Sequence changes in a minibinder against a Leuconostoc phage nucleotide-binding protein

Target, a phage nucleotide-binding protein from Leuconostoc: MKKREKGVKTPFRVLIYGKQGDGKTSVTRFAPGPVALLTLDNTDKVLDNVDKDGIVERFYIEDYSKILAEINEFIEYVANSEFKTVVFDNLSALEKVWFVNAADEGKNHGINSMQDYGKYSNQLIKMLTYIDSRLKDKNVIYTAWQRNGEIWLESGQKITPFQPDLRDSVNNYFMGTVHAVTHIKYDQEKKERYWTLTNSANEYAKNQIDGRKRADFDKLFDWEA

Starting minibinder: SIKLKLNKKEKKELLKLSKEFEKNGDQNIPEFVKEAAKIIKKLTKNKKIKKLSVDEVEDLIAEIAIENDIETIEEFIEFLEKELKK

Predicted starting complex, target first:
Amino acid sequence: MKKREKGVKTPFRVLIYGKQGDGKTSVTRFAPGPVALLTLDNTDKVLDNVDKDGIVERFYIEDYSKILAEINEFIEYVANSEFKTVVFDNLSALEKVWFVNAADEGKNHGINSMQDYGKYSNQLIKMLTYIDSRLKDKNVIYTAWQRNGEIWLESGQKITPFQPDLRDSVNNYFMGTVHAVTHIKYDQEKKERYWTLTNSANEYAKNQIDGRKRADFDKLFDWEA
Amino acid sequence: SIKLKLNKKEKKELLKLSKEFEKNGDQNIPEFVKEAAKIIKKLTKNKKIKKLSVDEVEDLIAEIAIENDIETIEEFIEFLEKELKK
Repeated sequence: MKKREKGVKTPFRVLIYGKQGDGKTSVTRFAPGPVALLTLDNTDKVLDNVDKDGIVERFYIEDYSKILAEINEFIEYVANSEFKTVVFDNLSALEKVWFVNAADEGKNHGINSMQDYGKYSNQLIKMLTYIDSRLKDKNVIYTAWQRNGEIWLESGQKITPFQPDLRDSVNNYFMGTVHAVTHIKYDQEKKERYWTLTNSANEYAKNQIDGRKRADFDKLFDWEA
Repeated sequence: SIKLKLNKKEKKELLKLSKEFEKNGDQNIPEFVKEAAKIIKKLTKNKKIKKLSVDEVEDLIAEIAIENDIETIEEFIEFLEKELKK
């Protein structure tokens, strides 16, 4: 263990979620650079148009059957680099690939075993813990798709807030460990995208970095002192 | 910190579900585990487990499966039958 130095700000940890095509990948160009992005779903093509100067360096998975090993390879590479911000784009895709790989390796002819659900949670939390320790001097951004949750209130009423499209054990880990969970939204009146940073009955969100409740699309990472 | 311990009613209902899947030749493990988790949430008297989502209860069922080397519905039936004879 080590004592934290007084007056030194720690790098941020942020989980970004929203619909496909809402800007989760493209917003990473506004993060403190140099930025390294590992695409887990091959949706980084949007950066061809909005990051023509190549501010975001892009990395991809060659063999999805070895996705965790390649993620570890990427972690080691960027840990020894000058990158200031590291992006894992998209954990919802990782979850799907992991279960497909487990089913293919199992005894049930492409069907997951009962054990896979526990194995996934253990391996993912181990990976996230490794990222936190190995990249402790770098900003980290995770992205995910969105889904509707189901929460049963004391009244018996059900609400369906937006939340990251991840298994709930993983969502609970993130809500307890990252500094911000941010949801991209579209303002129909202004015809602009924006970020929600405040948890509500309508959506999961969290901001332990500053006092903002909303942010303009390109100002997400402009954290206030 | 949360460990799933099945009560007798839960074991009986899960055995019923398991046999229904086996009888129909249904090897849809994701659907089976989801339905099993719903049964546990409905029947459990453990307030901590009651508050968990279906996904989180699925993970707890998977922990039972790991601890007892259960991979298939047939193996889960065998496990439940042994537990109910105790």

All structures, and the effect of every sequence change, come from computational predictions rather than measurements.

1. The first design changes the binder's serine 53 to alanine. This loop serine packs against the target's Asp168 and hydrogen-bonds to it. The change is predicted to be harmless. Alanine keeps the packing but loses the hydrogen bond, and a salt bridge from binder Asp55 to target Arg147 also disappears, so neither seems essential. The starting sequence remains the working design.

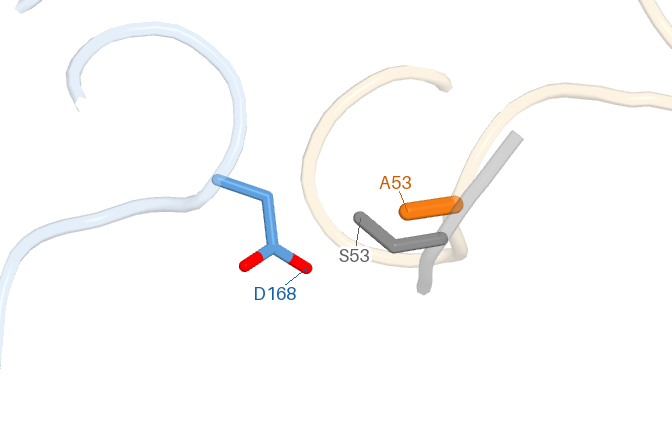
Serine 53 to alanine beside target Asp168, with the old side chain gray, the new one orange and target residues blue. Each close-up shows one of several predicted models, with close polar atoms joined by dashes; the description keeps to bonds found in a majority of the models.

2. Binder glutamine 27, a loop residue that only grazes target Ile111, is changed to serine. The predicted effect is neutral. Serine makes the same marginal contact, suggesting that little depends on this side chain. Gln27 stays.

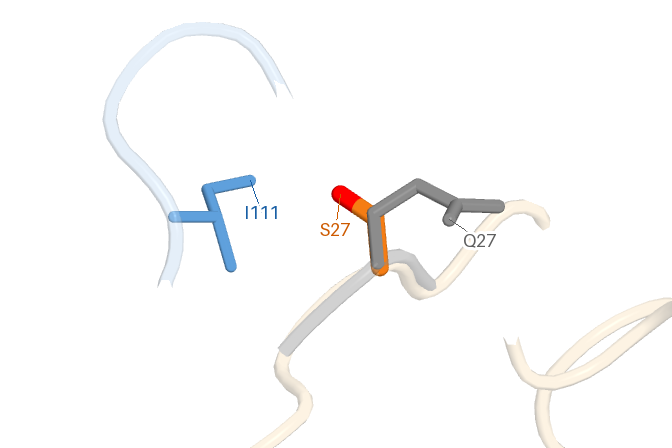
Glutamine 27 to serine, near target Ile111.

3. This design changes the binder's phenylalanine 32 to leucine and serine 53 to tyrosine. Phe32, in helix 2, rests against target Met114, while Ser53 bonds to target Asp168. The pair is predicted to be harmful and is dropped. The binder can no longer be placed reliably on the target, so new contacts cannot be assigned. Lost aromatic packing or crowding by tyrosine could be responsible.

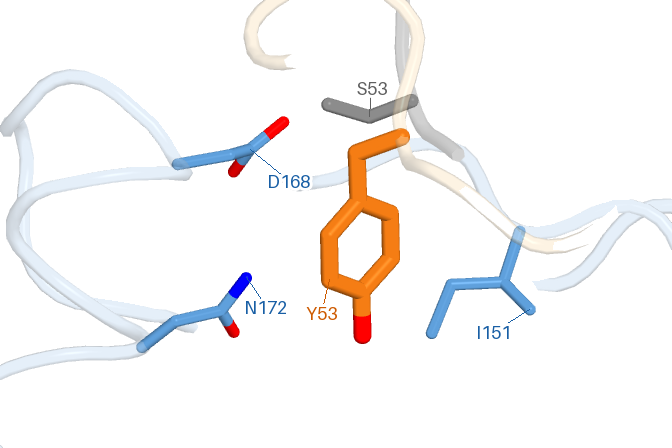
Serine 53 to tyrosine, with target Ile151, Asp168 and Asn172.

4. In binder helix 2, isoleucine 29 lies along target Ile111, Asn112, Ser113 and Met114. Changing it to threonine is predicted to be very helpful, and this becomes the working design. Threonine retains only the Met114 contact. A smaller, more polar side chain may let the helix settle differently against the target's loop in this sequence, but the contacts alone do not explain the gain.

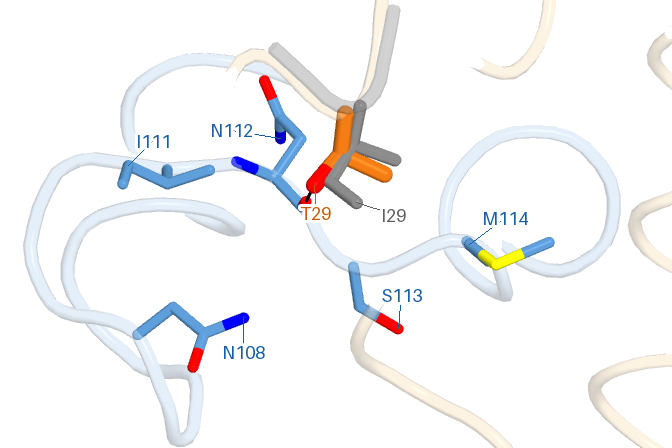
Isoleucine 29 to threonine, with target Asn108 and Ile111 through Met114.

5. Alanine 62, which packs from binder helix 4 against target Gln115 and Tyr117, is changed to glycine. The change is predicted to be helpful and is carried forward. Glycine only brushes target Met114, Gln115, Tyr117 and Gly118, while binder Ile66 gains contact with target Lys119. Although glycine usually destabilizes a helix, removing the methyl group may let the binder and target helices approach more closely.

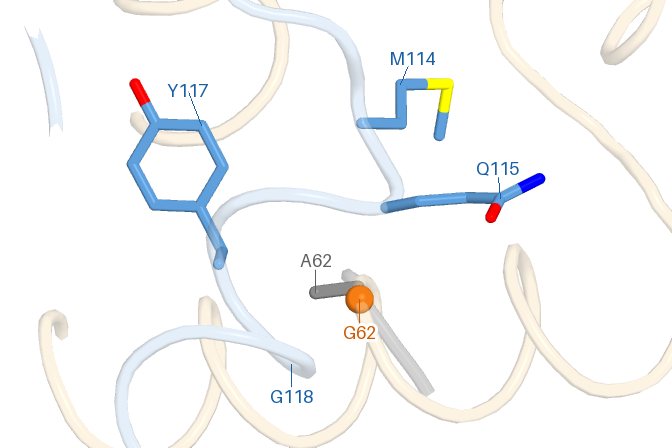
Alanine 62 to glycine, facing target Met114, Gln115, Tyr117 and Gly118.

6. Binder glutamate 71 is changed to tyrosine. In the working design this loop residue touches target Lys107, Ser113 and Gln115, and its backbone hydrogen-bonds to that of target Met114. The change is predicted to be harmless but is not adopted. Tyrosine preserves all these contacts, which suggests that the backbone matters more here than the charge.

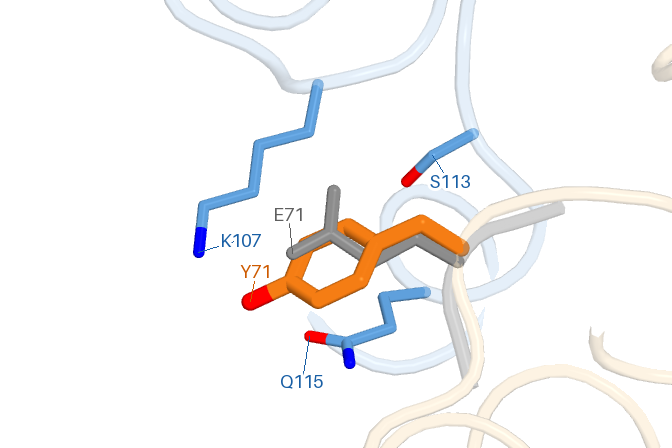
Glutamate 71 to tyrosine, with target Lys107, Ser113 and Gln115.

7. Glutamate 58, in binder helix 4, forms a salt bridge with target Arg167. Shortening it to aspartate is predicted to be harmful, so Glu58 is retained. The salt bridge survives, leaving no lost contact to account for the result. Aspartate may reach the arginine with poorer geometry, and it is generally less favorable in a helix.

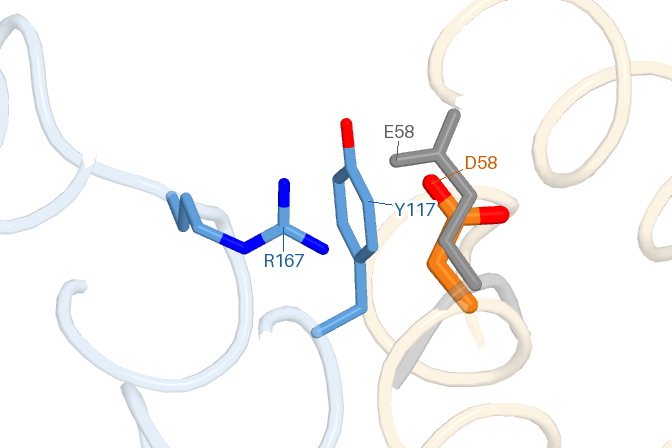
Glutamate 58 to aspartate, with target Tyr117 and Arg167.

8. This design changes aspartate 55 to serine and aspartate 59 to glutamate, both in binder helix 4. Asp55 packs and hydrogen-bonds with target Arg167 and Asp168, placing its negative charge near that of Asp168. Asp59 hydrogen-bonds to target Ser121 and Ser169 and forms a salt bridge with Arg167. Together the changes are predicted to be helpful, and both enter the working design. Ser55 keeps a backbone hydrogen bond with Arg167 and bonds to Asp168. Glu59 preserves the aspartate's interactions and also packs on Arg167, while binder Gln27 settles against target Ile111. Relief of charge repulsion and the longer reach of glutamate are both plausible causes, and this design cannot separate them.

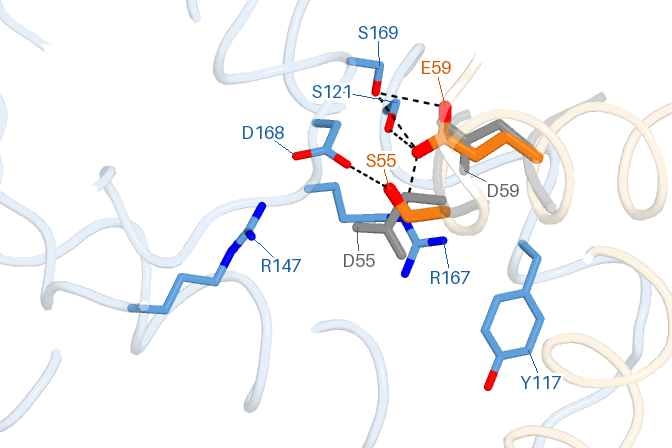
Aspartate 55 to serine and aspartate 59 to glutamate, with target Tyr117, Ser121, Arg147, Arg167, Asp168 and Ser169.

9. The binder's glutamate 59 is changed to phenylalanine and its glutamate 75 to aspartate. Glu59 engages target Ser121, Arg167 and Ser169, whereas Glu75, in helix 5, has no consistent target contact. This combination is predicted to be very harmful and is discarded. Phe59 lies against target Gly118 and Ser121 without the hydrogen bonds or salt bridge, and binder Ser55 loses its backbone bond with Arg167. Asp75 stays clear of the target. The loss of polar bonds at position 59 is the likelier cause, though it is not isolated.

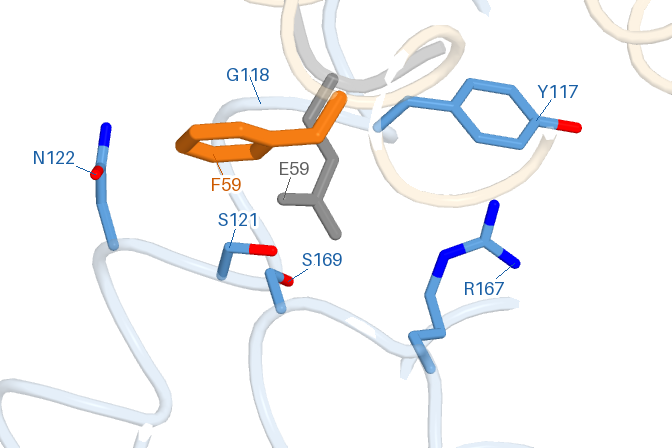
Glutamate 59 to phenylalanine, with target Tyr117, Gly118, Ser121, Asn122, Arg167 and Ser169.

10. Alanine 65, in binder helix 4, packs against target Met114 and Gln115. A change to phenylalanine is predicted to be strongly harmful, and alanine stays. The ring touches the same residues, but binder Glu71 loses contact with target Ser113. The site probably has too little room for a large side chain.

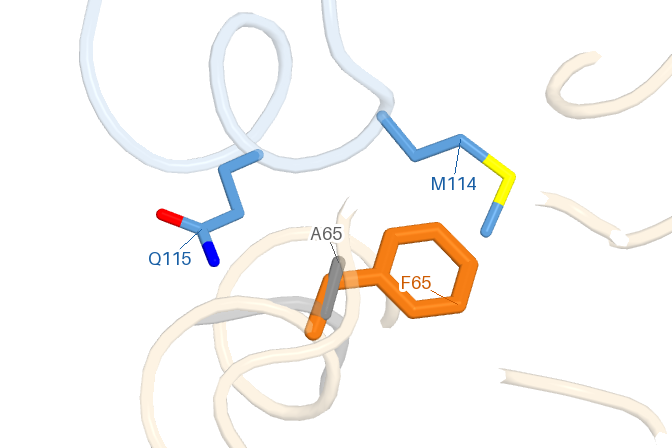
Alanine 65 to phenylalanine, against target Met114 and Gln115.

11. Binder glycine 62, in light contact with target Met114, Gln115, Tyr117 and Gly118, is changed to tyrosine. The predicted effect is very harmful, so the working design keeps glycine. Tyrosine packs on Met114, Tyr117 and Gly118, and new contacts appear elsewhere, including a hydrogen bond from binder Asp69 to Gln115. However, binder Gln27 leaves target Ile111, and binder Thr29 loses the packing and hydrogen bond it has by now formed with target Asn112. The ring may wedge the partners apart, consistent with the preference for glycine over alanine.

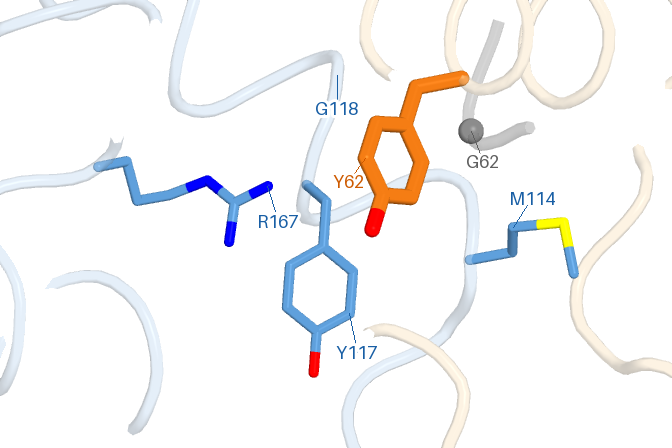
Glycine 62 to tyrosine, with target Met114, Tyr117, Gly118 and Arg167.

12. This design changes binder glutamate 71 to glutamine. The glutamate now touches target Lys107 and Ser113 and retains its backbone bond to target Met114. Removing the charge is predicted to be harmless, and the working design is unchanged. Glutamine trades Lys107 for target Gln115, and binder Thr29 gains a hydrogen bond to target Asn108. As with tyrosine, the backbone bond persists, which may explain the tolerance.

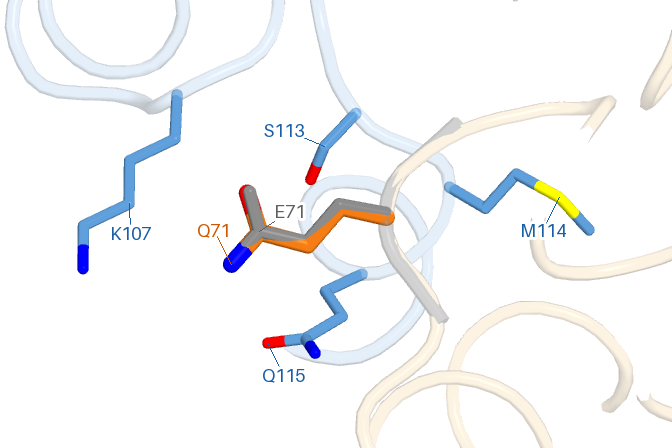
Glutamate 71 to glutamine, with target Lys107, Ser113, Met114 and Gln115.

13. Glutamate 56, in binder helix 4, packs on target Asp168 and Ser169 and hydrogen-bonds to target Asn172. Its change to histidine is predicted to be harmful and is not kept. Histidine makes no lasting contact with the target, probably because its shorter, stiffer side chain cannot reproduce the reach of glutamate.

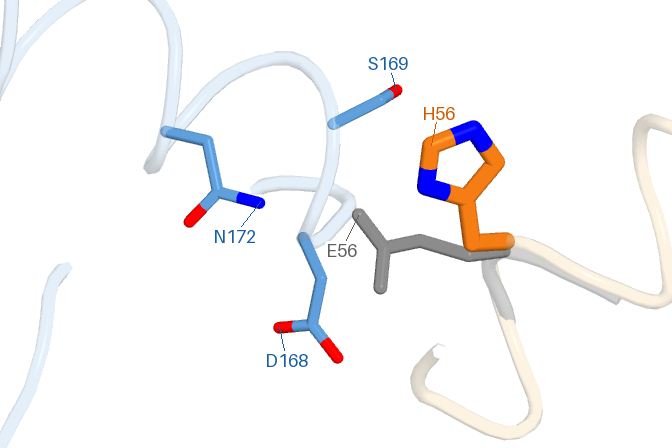
Glutamate 56 to histidine, with target Asp168, Ser169 and Asn172.

14. Binder threonine 29 is changed back to isoleucine. The threonine touches target Asn112 and Met114 and hydrogen-bonds to the Asn112 backbone. The reversal is predicted to be harmless, and Thr29 remains in the working design. Isoleucine gives up the hydrogen bond but again packs along target Ile111 through Met114, while binder Pro30 loses contact with target Tyr117. The large advantage of threonine in design 4 thus appears to depend on the surrounding sequence, which has since changed at positions 55, 59 and 62.

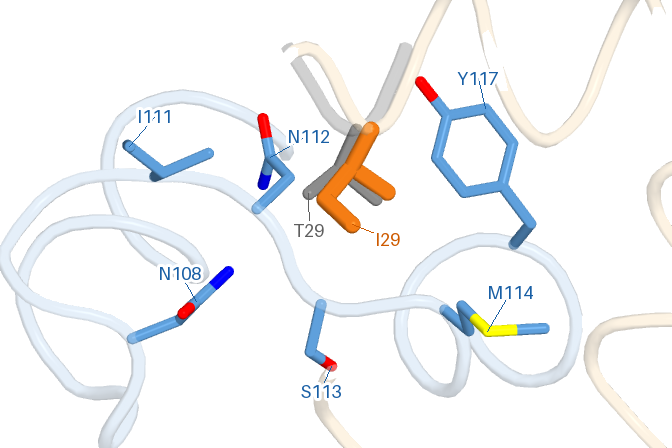
Threonine 29 to isoleucine, with target Asn108, Ile111 through Met114, and Tyr117.

15. Binder glutamate 59, which bonds to target Ser121 and Ser169 and pairs with target Arg167, is changed to asparagine. This is predicted to be very harmful, and glutamate is retained. Asparagine hydrogen-bonds to the same residues but loses the salt bridge and the packing on Arg167. Because the equally short aspartate did form the salt bridge, the missing charge is the likeliest explanation.

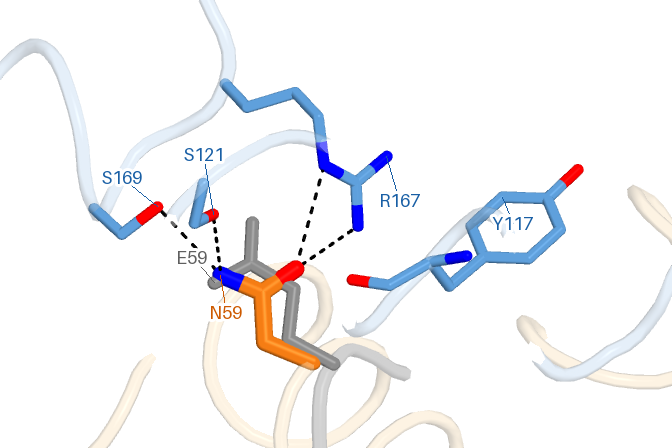
Glutamate 59 to asparagine, with target Tyr117, Ser121, Arg167 and Ser169.

16. Aspartate 69, a binder loop residue just within reach of target Gln115, is changed to threonine. The change is predicted to be neutral and is not carried forward. Threonine touches Gln115 just as lightly, and only packing contacts shift elsewhere, suggesting a peripheral position.

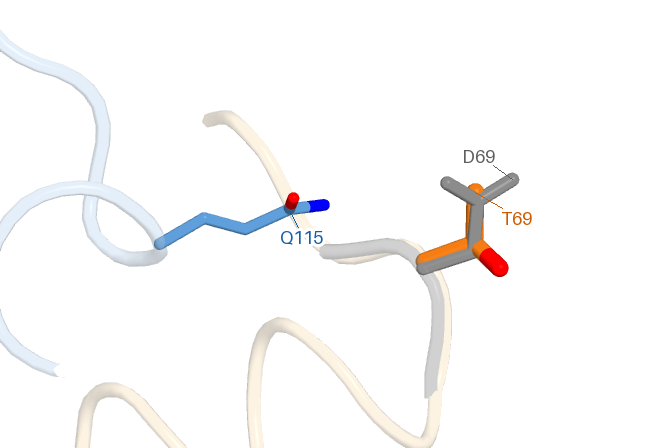
Aspartate 69 to threonine, near target Gln115.

The best design overall is design 8, which carries isoleucine 29 to threonine, aspartate 55 to serine, aspartate 59 to glutamate and alanine 62 to glycine. Its interface is modelled with confidence and is predicted to be far better than that of the start.

Final minibinder: SIKLKLNKKEKKELLKLSKEFEKNGDQNTPEFVKEAAKIIKKLTKNKKIKKLSVSEVEELIGEIAIENDIETIEEFIEFLEKELKK

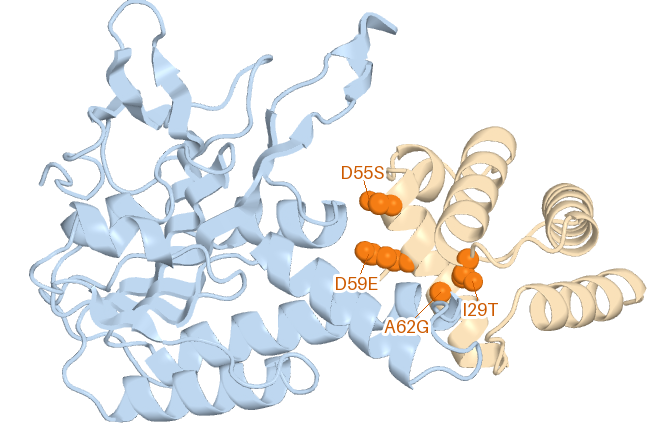
The final complex, with the target pale blue, the binder pale orange and side chains that differ from the start shown as orange spheres.

Around target Ser121 and Arg167 through Asn172, the predictions favor long acidic side chains on binder helix 4. Glu58 and Glu59 pair with Arg167, Glu59 also bonds to Ser121 and Ser169, and Glu56 reaches Asn172. A neutral serine at binder position 55, beside target Asp168, is favored in combination with Glu59. The predictions argue against removing the charge at binder position 59, shortening Glu58 or putting histidine at 56.

Against target Met114 through Gly118, the predictions favor very small binder residues, glycine at 62 and alanine at 65, and strongly disfavor aromatic rings at either position. Binder Phe32 and Phe76 pack on target Met114, Ile66 lies along the target helix, and the backbone at binder positions 70 and 71 bonds to target Gln115 and Met114, although these contacts are not tested individually. Threonine and isoleucine fare alike at binder position 29 in the final sequence. Positions 27, 69 and 71 tolerate the changes tried, and position 53 accepts alanine, but tyrosine there combined with leucine at 32 is predicted to be harmful.